Researcher: The target is a DUF1273 domain-containing protein from Bacillota.

Target sequence: MDIFRVSFIGHRVVYEYRQVEEELDEVIELLHRKYGFIDFNVGRNGEFDELATQAVRRFRREWEEWCELTLVEPYPVANLDIIEKSYDSVIIPTDRKCHYKAAIGERNKWLAENCDMMVVYIKRDYGGAYKCYKYAQELGVPIMNIADNIKNNYEK

Starting binder: MSDISLRALPKRVYSLLKAGKSLDEIREAMIAFVEANSSPEFREENLRQVEQVLDRAAELEARR

The two are predicted to dock like this:
């Protein structure tokens, strides 16, 4: 059964917090209008991941039955049984033998390989999120970078 | 007998749309799905929910 899947990837630290929240709400509404039912895939590894998760939760207040919220974790965590109650499903795509630092990179690759589109927050050309963004570009995944619509305090 | 989960209806509608089915074809498929998967006490309610989902889907498809 093929439904539209959206993966969220972004930096651990977000500086334009309110603007990112506003852009995420607009993007999610746009995607719903275009694709209808969406499976939103999120992580728990930084500020963008949390902002994306909360944006989907805001969307669900109006359209609860019109999406799924799937948590994709890099490795098993303590209290998973409690955590999974906050999501429609939880996926751990990594091997048990994977070192936990490498596991985040492998989870990120899975997110890029297993979606129809990525919504990203990429402002820097280093770090795990940036590496995943470049990987997704190599795969030809459609990408929407929230950072492109964020006004900052200086001109470049 | 089991209930149909809240998200099963729009999820299945949009899966069928992605597969290229028309909304008319999807209506027939969704009625059959409800008949096969609903307990008798929830069948009528689930059919009403199918119509609500199809109305929303028609609205979204008209605006694309």
């Amino acid at each position: 059964m093929d439904i539209f899947r959206v993966s969220f990837i972004g930096h651990r630290v977000v500086y334009e917090y309110r603007q990112v929240e506003e852009e995420l709400d607009e993007v999610i509404e746009l995607l719903h209008r275009k694709y209808g039912f969406i499976d939103f895939n999120v992580g728990r590894n930084g500020e963008f991941d949390e902002l994306a998760t909360q944006a989907v939760r805001r969307f669900r207040r109006e359209w609860e039955e019109w999406c799924e919220l799937t948590l994709v974790e890099p490795y098993p965590v303590a209290n998973l049984d409690i955590i999974e109650k906050s999501y429609d499903s939880v996926i751990i795509p990594t091997d048990r033998k994977c070192h936990y630092k490498a596991a985040i990179g492998e989870r990120n690759k899975w997110l890029a390989e297993n979606c129809d589109m990525m919504v990203v927050y990429i402002k820097r050309d280093y770090g795990g999120a940036y590496k995943c963004y470049k990987y997704a570009q190599e795969l030809g995944v459609p990408i929407m970078n929230i950072a492109d619509n964020i006004k900052n305090n200086y001109e470049k | 007998m089991s209930d149909i989960s809240l998200r099963a209806l729009p999820k299945r509608v949009y899966s069928l749309l992605k597969a290229g089915k028309s909304l008319d074809e999807i209506r027939e498929a969704m009625i059959a799905f409800v008949e096969a998967n609903s307990s008798p006490e929830f069948r009528e309610e689930n059919l009403r929910q199918v119509e609500q989902v199809l109305d929303r889907a028609a609205e979204l498809e008209a605006r694309r």

Modeller: All structures and effects on binding here are computed estimates, presumably reasonable, rather than measurements.

Researcher: The first step mutates the binder's lysine 11, valine 53 and arginine 56 to leucine, and arginine 64 to glutamate. Is that enhancing, neutral or detrimental?

Modeller: Strongly detrimental to predicted affinity, with no reliable placement on the target. Leucine can form neither Lys11's salt bridge to target Glu68 nor Arg56's hydrogen bond to target His32, though the blame cannot be apportioned. The starting design remains the incumbent.

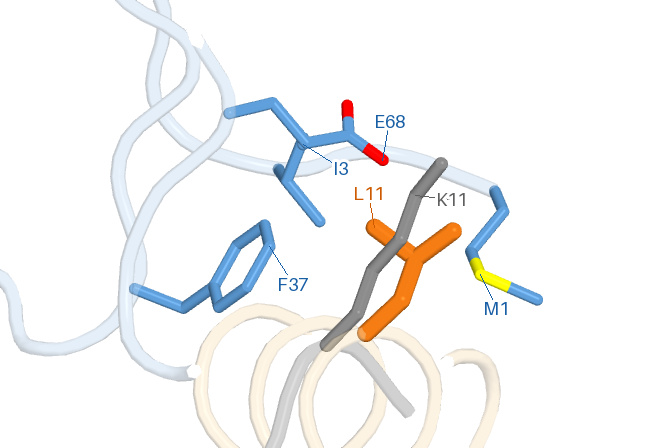
Lysine 11 to leucine on the earlier pose, with the old side chain gray, the new orange, and target Met1, Ile3, Phe37 and Glu68 blue. In every panel, a dashed line is a polar contact in that particular model; the discussion ignores those that don't recur across predictions.

Researcher: Would you expect arginine 56 to tyrosine to destabilise the complex?

Modeller: No, it is predicted to be stabilised, and this becomes the incumbent. Tyr56, on helix 3, keeps the hydrogen bond to target His32 and the packing against Trp63 and Trp66, and now also rests against His32. A ring probably suits this aromatic patch. Elsewhere, binder Ser15 gains a hydrogen bond to target Asp2's backbone.

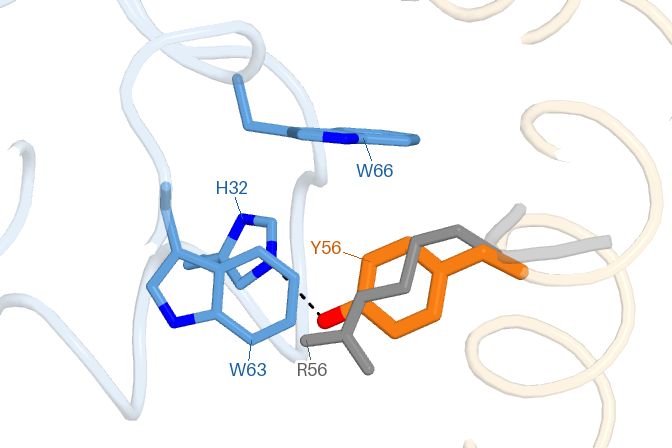
Arginine 56 to tyrosine, with target His32, Trp63 and Trp66.

Researcher: Is binding preserved, improved or reduced following arginine 63 to phenylalanine?

Modeller: Roughly preserved in the prediction, so the incumbent stays. Arg63, on helix 3, sits near the target's similarly charged Arg33. Phenylalanine removes that pairing but finds no lasting contact, suggesting the repulsion costs little.

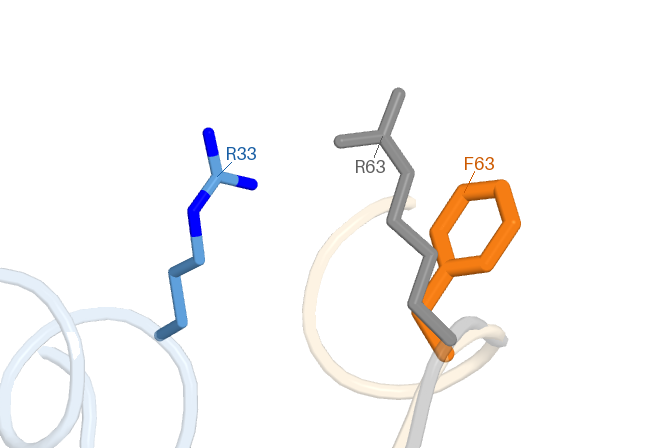
Arginine 63 to phenylalanine, with target Arg33.

Researcher: Should lysine 11 to methionine be considered a gain-of-binding mutation?

Modeller: No, predicted binding falls sharply. Methionine retains this helix 1 position's packing against target Met1, Ile3 and Phe37 but loses Glu68. The salt bridge therefore appears to supply something hydrophobic contact cannot replace.

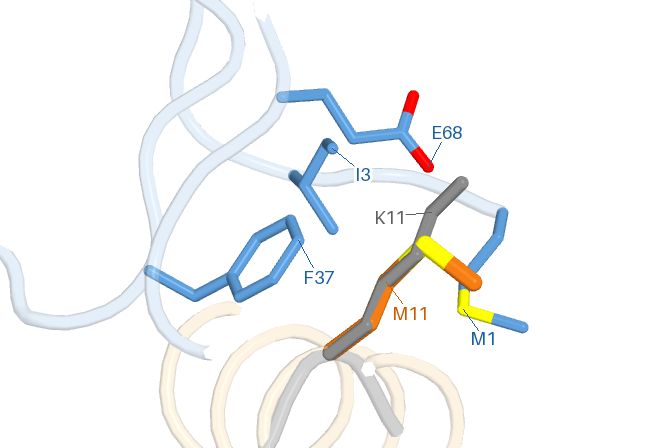
Lysine 11 to methionine, with target Met1, Ile3, Phe37 and Glu68.

Researcher: Does combining arginine 7 to asparagine, lysine 11 to tyrosine, lysine 18 to methionine and tyrosine 56 to tryptophan compromise binding relative to the incumbent?

Modeller: Yes, severely in the prediction, which yields no convincing complex. The helix 1 mutations remove the charges that pair with target Asp88, Glu68, Asp2 and Asp116. That could explain the loss, leaving tryptophan's own effect unknown.

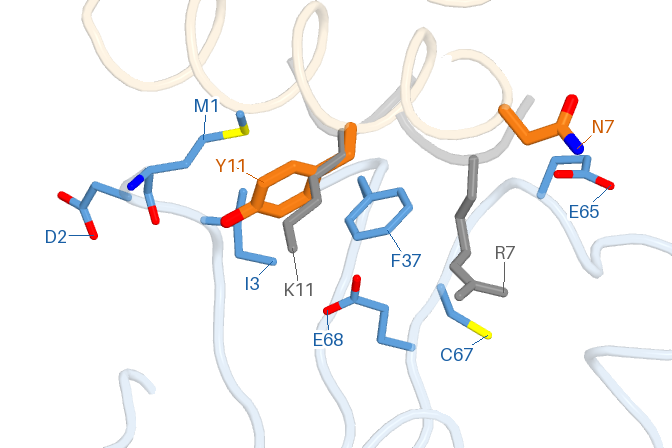
Arginine 7 to asparagine and lysine 11 to tyrosine on the earlier pose, with target Phe37, Glu65 and Glu68.

Researcher: Tell me what proline 10 to isoleucine, tyrosine 14 to arginine, serine 15 to alanine and tyrosine 56 to isoleucine together do to affinity.

Modeller: They greatly lower predicted affinity, and the binder's position becomes uncertain. In the incumbent, Pro10 and Tyr14 both lie against target Phe37 and Trp66. Losing both tyrosine rings plausibly spoils the fit to the target's aromatic surface, but no mutation is isolated.

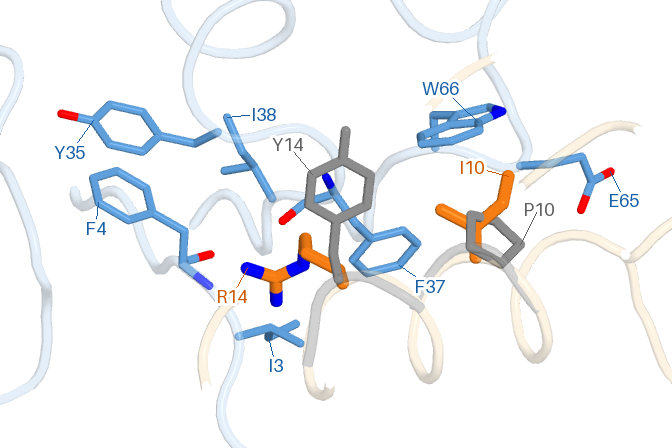
Tyrosine 14 to arginine and proline 10 to isoleucine on the earlier pose, with target Tyr35, Phe37 and Trp66.

Researcher: How would you classify arginine 12 to tryptophan?

Modeller: Detrimental to modelled affinity. Arg12, on helix 1, leans on target Met1, whereas tryptophan finds no stable partner. Binder Arg7 also loses its salt bridge to target Asp88 and its contact with Phe37, so the bulky ring may shift how the helix sits.

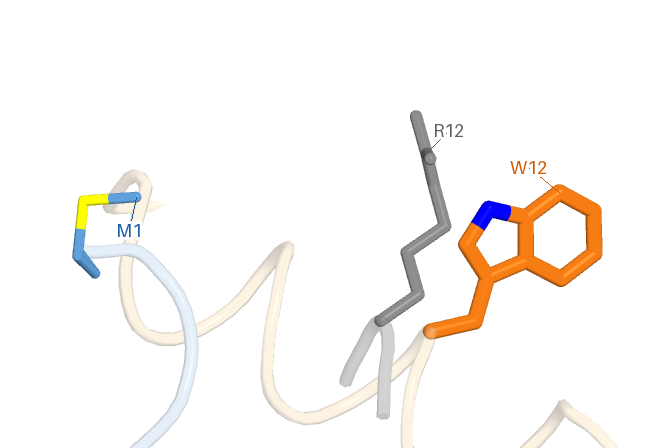
Arginine 12 to tryptophan, with target Met1.

Researcher: Would serine 15 to aspartate destabilise the complex?

Modeller: Yes, heavy destabilisation is expected, with no dependable bound arrangement. Ser15, on helix 1, touches target Met1 and hydrogen-bonds to Asp2's backbone. Aspartate would bring a negative charge beside that acidic residue, probably causing repulsion.

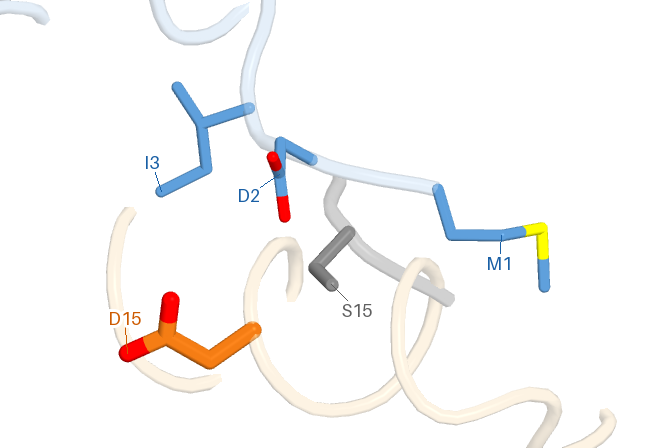
Serine 15 to aspartate, with target Met1, Asp2 and Ile3.

Researcher: Is binding preserved, improved or reduced after arginine 7 to alanine?

Modeller: Reduced, as modelled. Arg7 reaches from helix 1 across target Phe37, Glu65 and Glu68 and forms a salt bridge with Asp88. Alanine only grazes Phe37 and Glu65, suggesting that length and positive charge suit this acidic area.

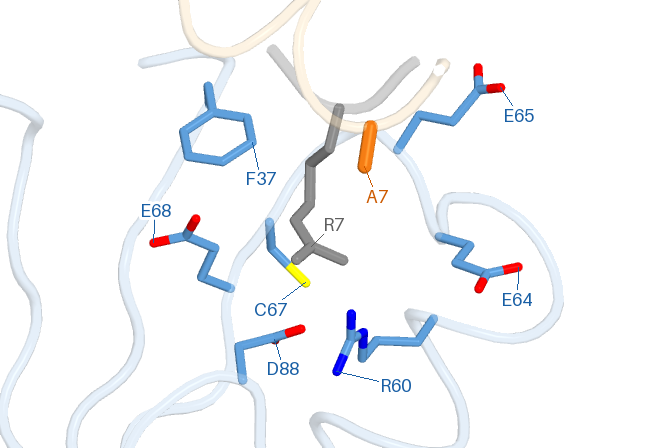
Arginine 7 to alanine, with target Phe37, Glu65, Glu68 and Asp88.

Researcher: Does serine 15 to glycine count as a gain of binding?

Modeller: No, it is predicted to lose binding. The hydrogen bond to target Asp2 disappears, leaving faint contact with Met1, Asp2 and Ile3. Serine's hydroxyl seems useful here, and glycine may also loosen the helix.

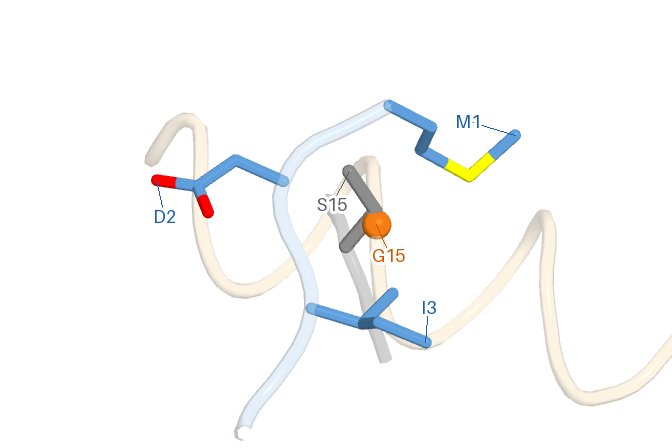
Serine 15 to glycine, with target Met1, Asp2 and Ile3.

Researcher: Does tyrosine 56 to valine compromise binding?

Modeller: Yes, computed binding is much weaker. Valine still meets target Trp63 and Trp66 but loses His32 entirely. Both arginine and tyrosine hydrogen-bond to that histidine, so a long side chain with a polar tip appears important.

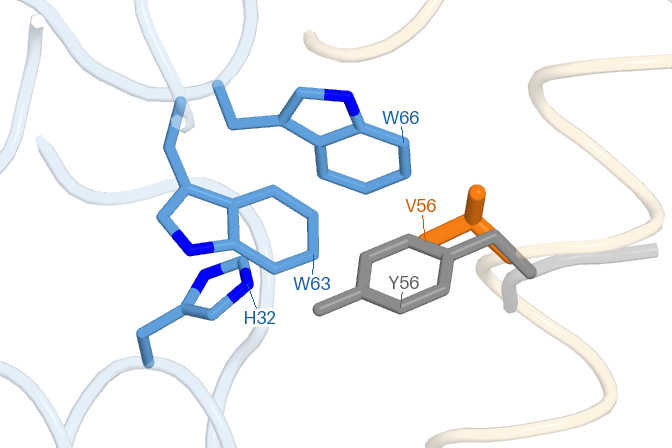
Tyrosine 56 to valine, with target His32, Trp63 and Trp66.

Researcher: Tell me what tyrosine 14 to histidine does to affinity.

Modeller: It lowers expected affinity steeply. Tyr14, on helix 1, spans target Tyr35, Gly36, Phe37 and Trp66. Histidine adds a hydrogen bond to Phe37's backbone but gives up Tyr35 and Trp66. The smaller, more polar ring probably covers too little of this patch.

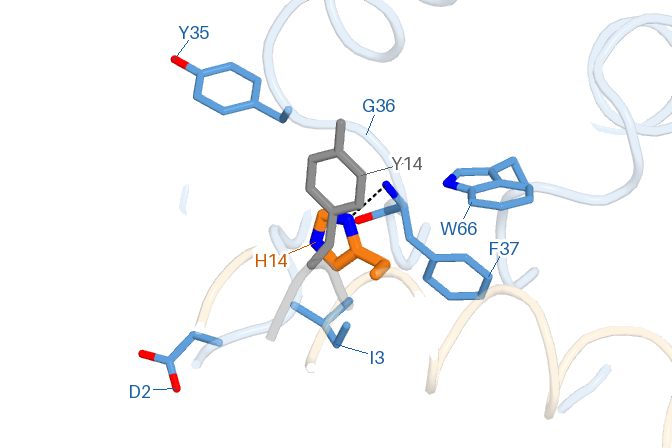
Tyrosine 14 to histidine, with target Tyr35, Gly36, Phe37 and Trp66.

Researcher: Is leucine 60 to tyrosine enhancing, neutral or detrimental?

Modeller: Highly detrimental in the prediction, which cannot place the binder with confidence. Leu60, on helix 3, rests against target Arg33. Tyrosine may be too large there, though no reliable new contacts show the cause.

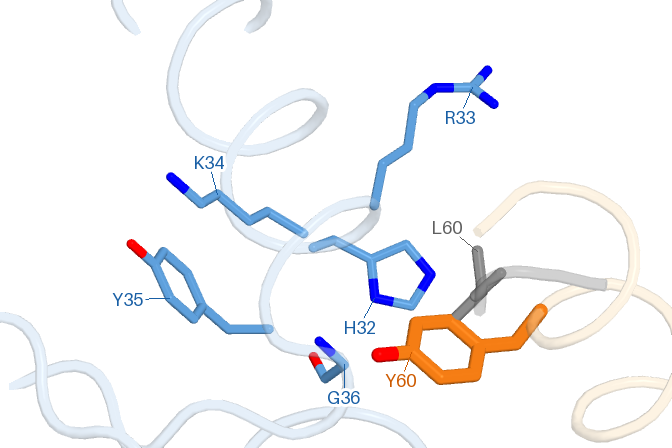
Leucine 60 to tyrosine, with target His32, Arg33 and Lys34.

Researcher: The next step combines proline 10 to asparagine, tyrosine 14 to phenylalanine, leucine 16 to methionine and arginine 48 to alanine. Would you expect destabilisation?

Modeller: No, the complex is predicted to be far more stable, and all four join Tyr56 in the incumbent. Asn10 keeps proline's contacts with target Phe37 and Trp66 and adds a hydrogen bond to Glu65's backbone. Phe14 covers the same residues as tyrosine, so the hydroxyl looks dispensable. Binder Met16 and Ala48, like their predecessors, make no persistent target contact. Elsewhere, binder Arg7 gains a hydrogen bond to target Glu64's backbone, while binder Val53 leaves target Trp66. No single mutation can take the credit.

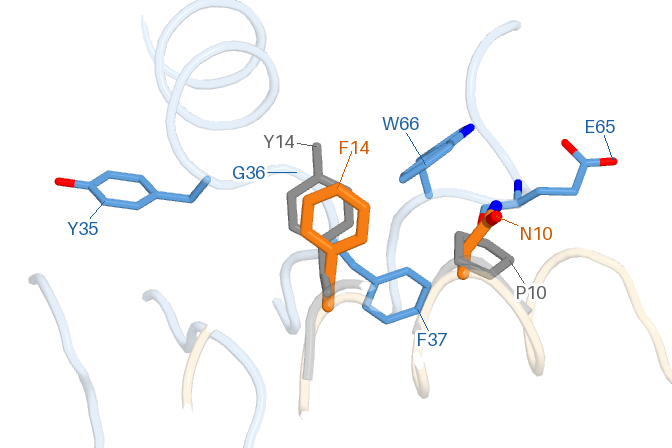
Tyrosine 14 to phenylalanine and proline 10 to asparagine, with target Tyr35, Phe37, Glu65 and Trp66.

Researcher: Is lysine 18 to alanine a gain-of-binding mutation?

Modeller: No, modelled binding drops. Lys18, on helix 1, forms salt bridges with target Asp2 and Asp116 and lies along Ile3 and Phe4. Alanine merely brushes target Met1 and Asp2, presumably lacking the reach and charge this site prefers.

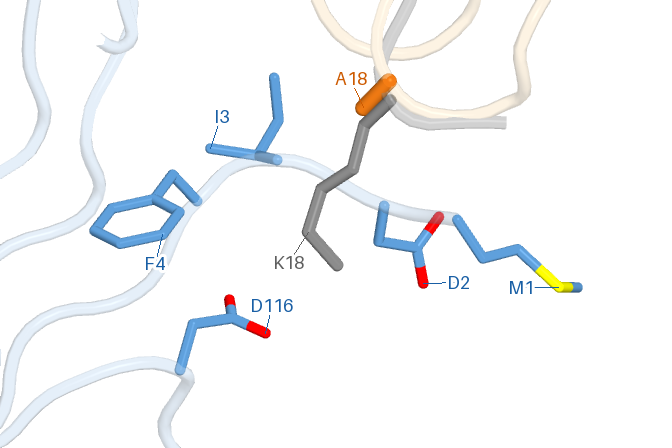
Lysine 18 to alanine, with target Asp2, Ile3, Phe4 and Asp116.

Researcher: Do lysine 11 to alanine, arginine 12 to leucine, tyrosine 56 to arginine and leucine 60 to arginine together compromise binding?

Modeller: Yes, the predicted loss is large, and no trustworthy complex emerges. The salt bridge to target Glu68 and the ring against His32 are removed, while the binder's new Arg60 would face target Arg33. Any of these could contribute.

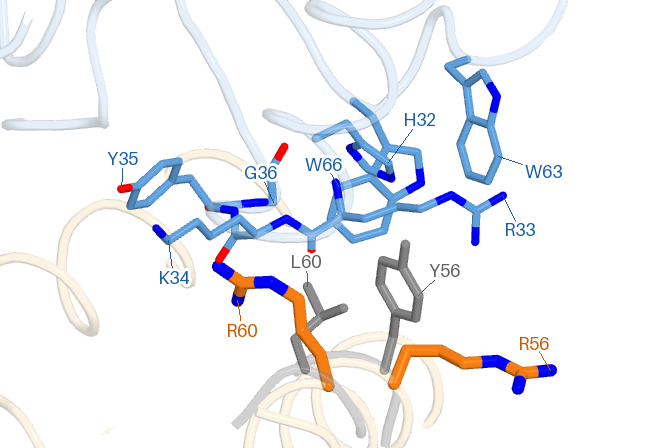
Tyrosine 56 and leucine 60 to arginine on the earlier pose, with target His32, Arg33 and Trp66.

Researcher: Tell me what asparagine 10 to methionine does to affinity.

Modeller: It greatly lowers computed affinity. Methionine fits against target Phe37, Glu65 and Trp66 but loses the hydrogen bond to Glu65's backbone. That bond, or asparagine's compactness, probably matters at this helix 1 position.

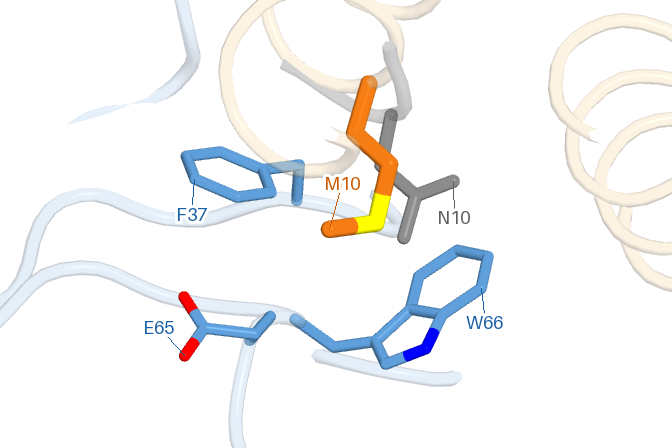
Asparagine 10 to methionine, with target Phe37, Glu65 and Trp66.

Researcher: Which design is best overall?

Modeller: The incumbent carrying Asn10, Phe14, Met16, Ala48 and Tyr56. Its interface is confidently modelled, and it is predicted to bind far better than the start.

Final binder: MSDISLRALNKRVFSMLKAGKSLDEIREAMIAFVEANSSPEFREENLAQVEQVLDYAAELEARR

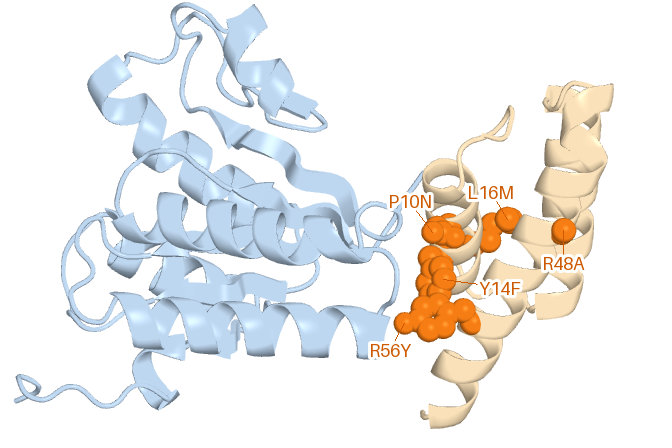
The final complex, with the target pale blue, the binder pale orange and side chains that differ from the start as orange spheres.

Researcher: What does this target want from a binder?

Modeller: The predictions favour aromatic packing flanked by positive charges. On the binder, position 14 suits a hydrophobic ring over target Tyr35, Phe37 and Trp66, and position 56 a tyrosine that both contacts and hydrogen-bonds to target His32. Binder Arg7, Lys11 and Lys18 supply long, positive side chains for the target's acidic residues, while compact, neutral Asn10 and Ser15 hydrogen-bond to its backbone.

They disfavour removing those charges, especially at binder position 11, shrinking the side chains at 14 or 56, placing methionine at 10 or aspartate or glycine at 15, and adding bulky rings at 12 or 60.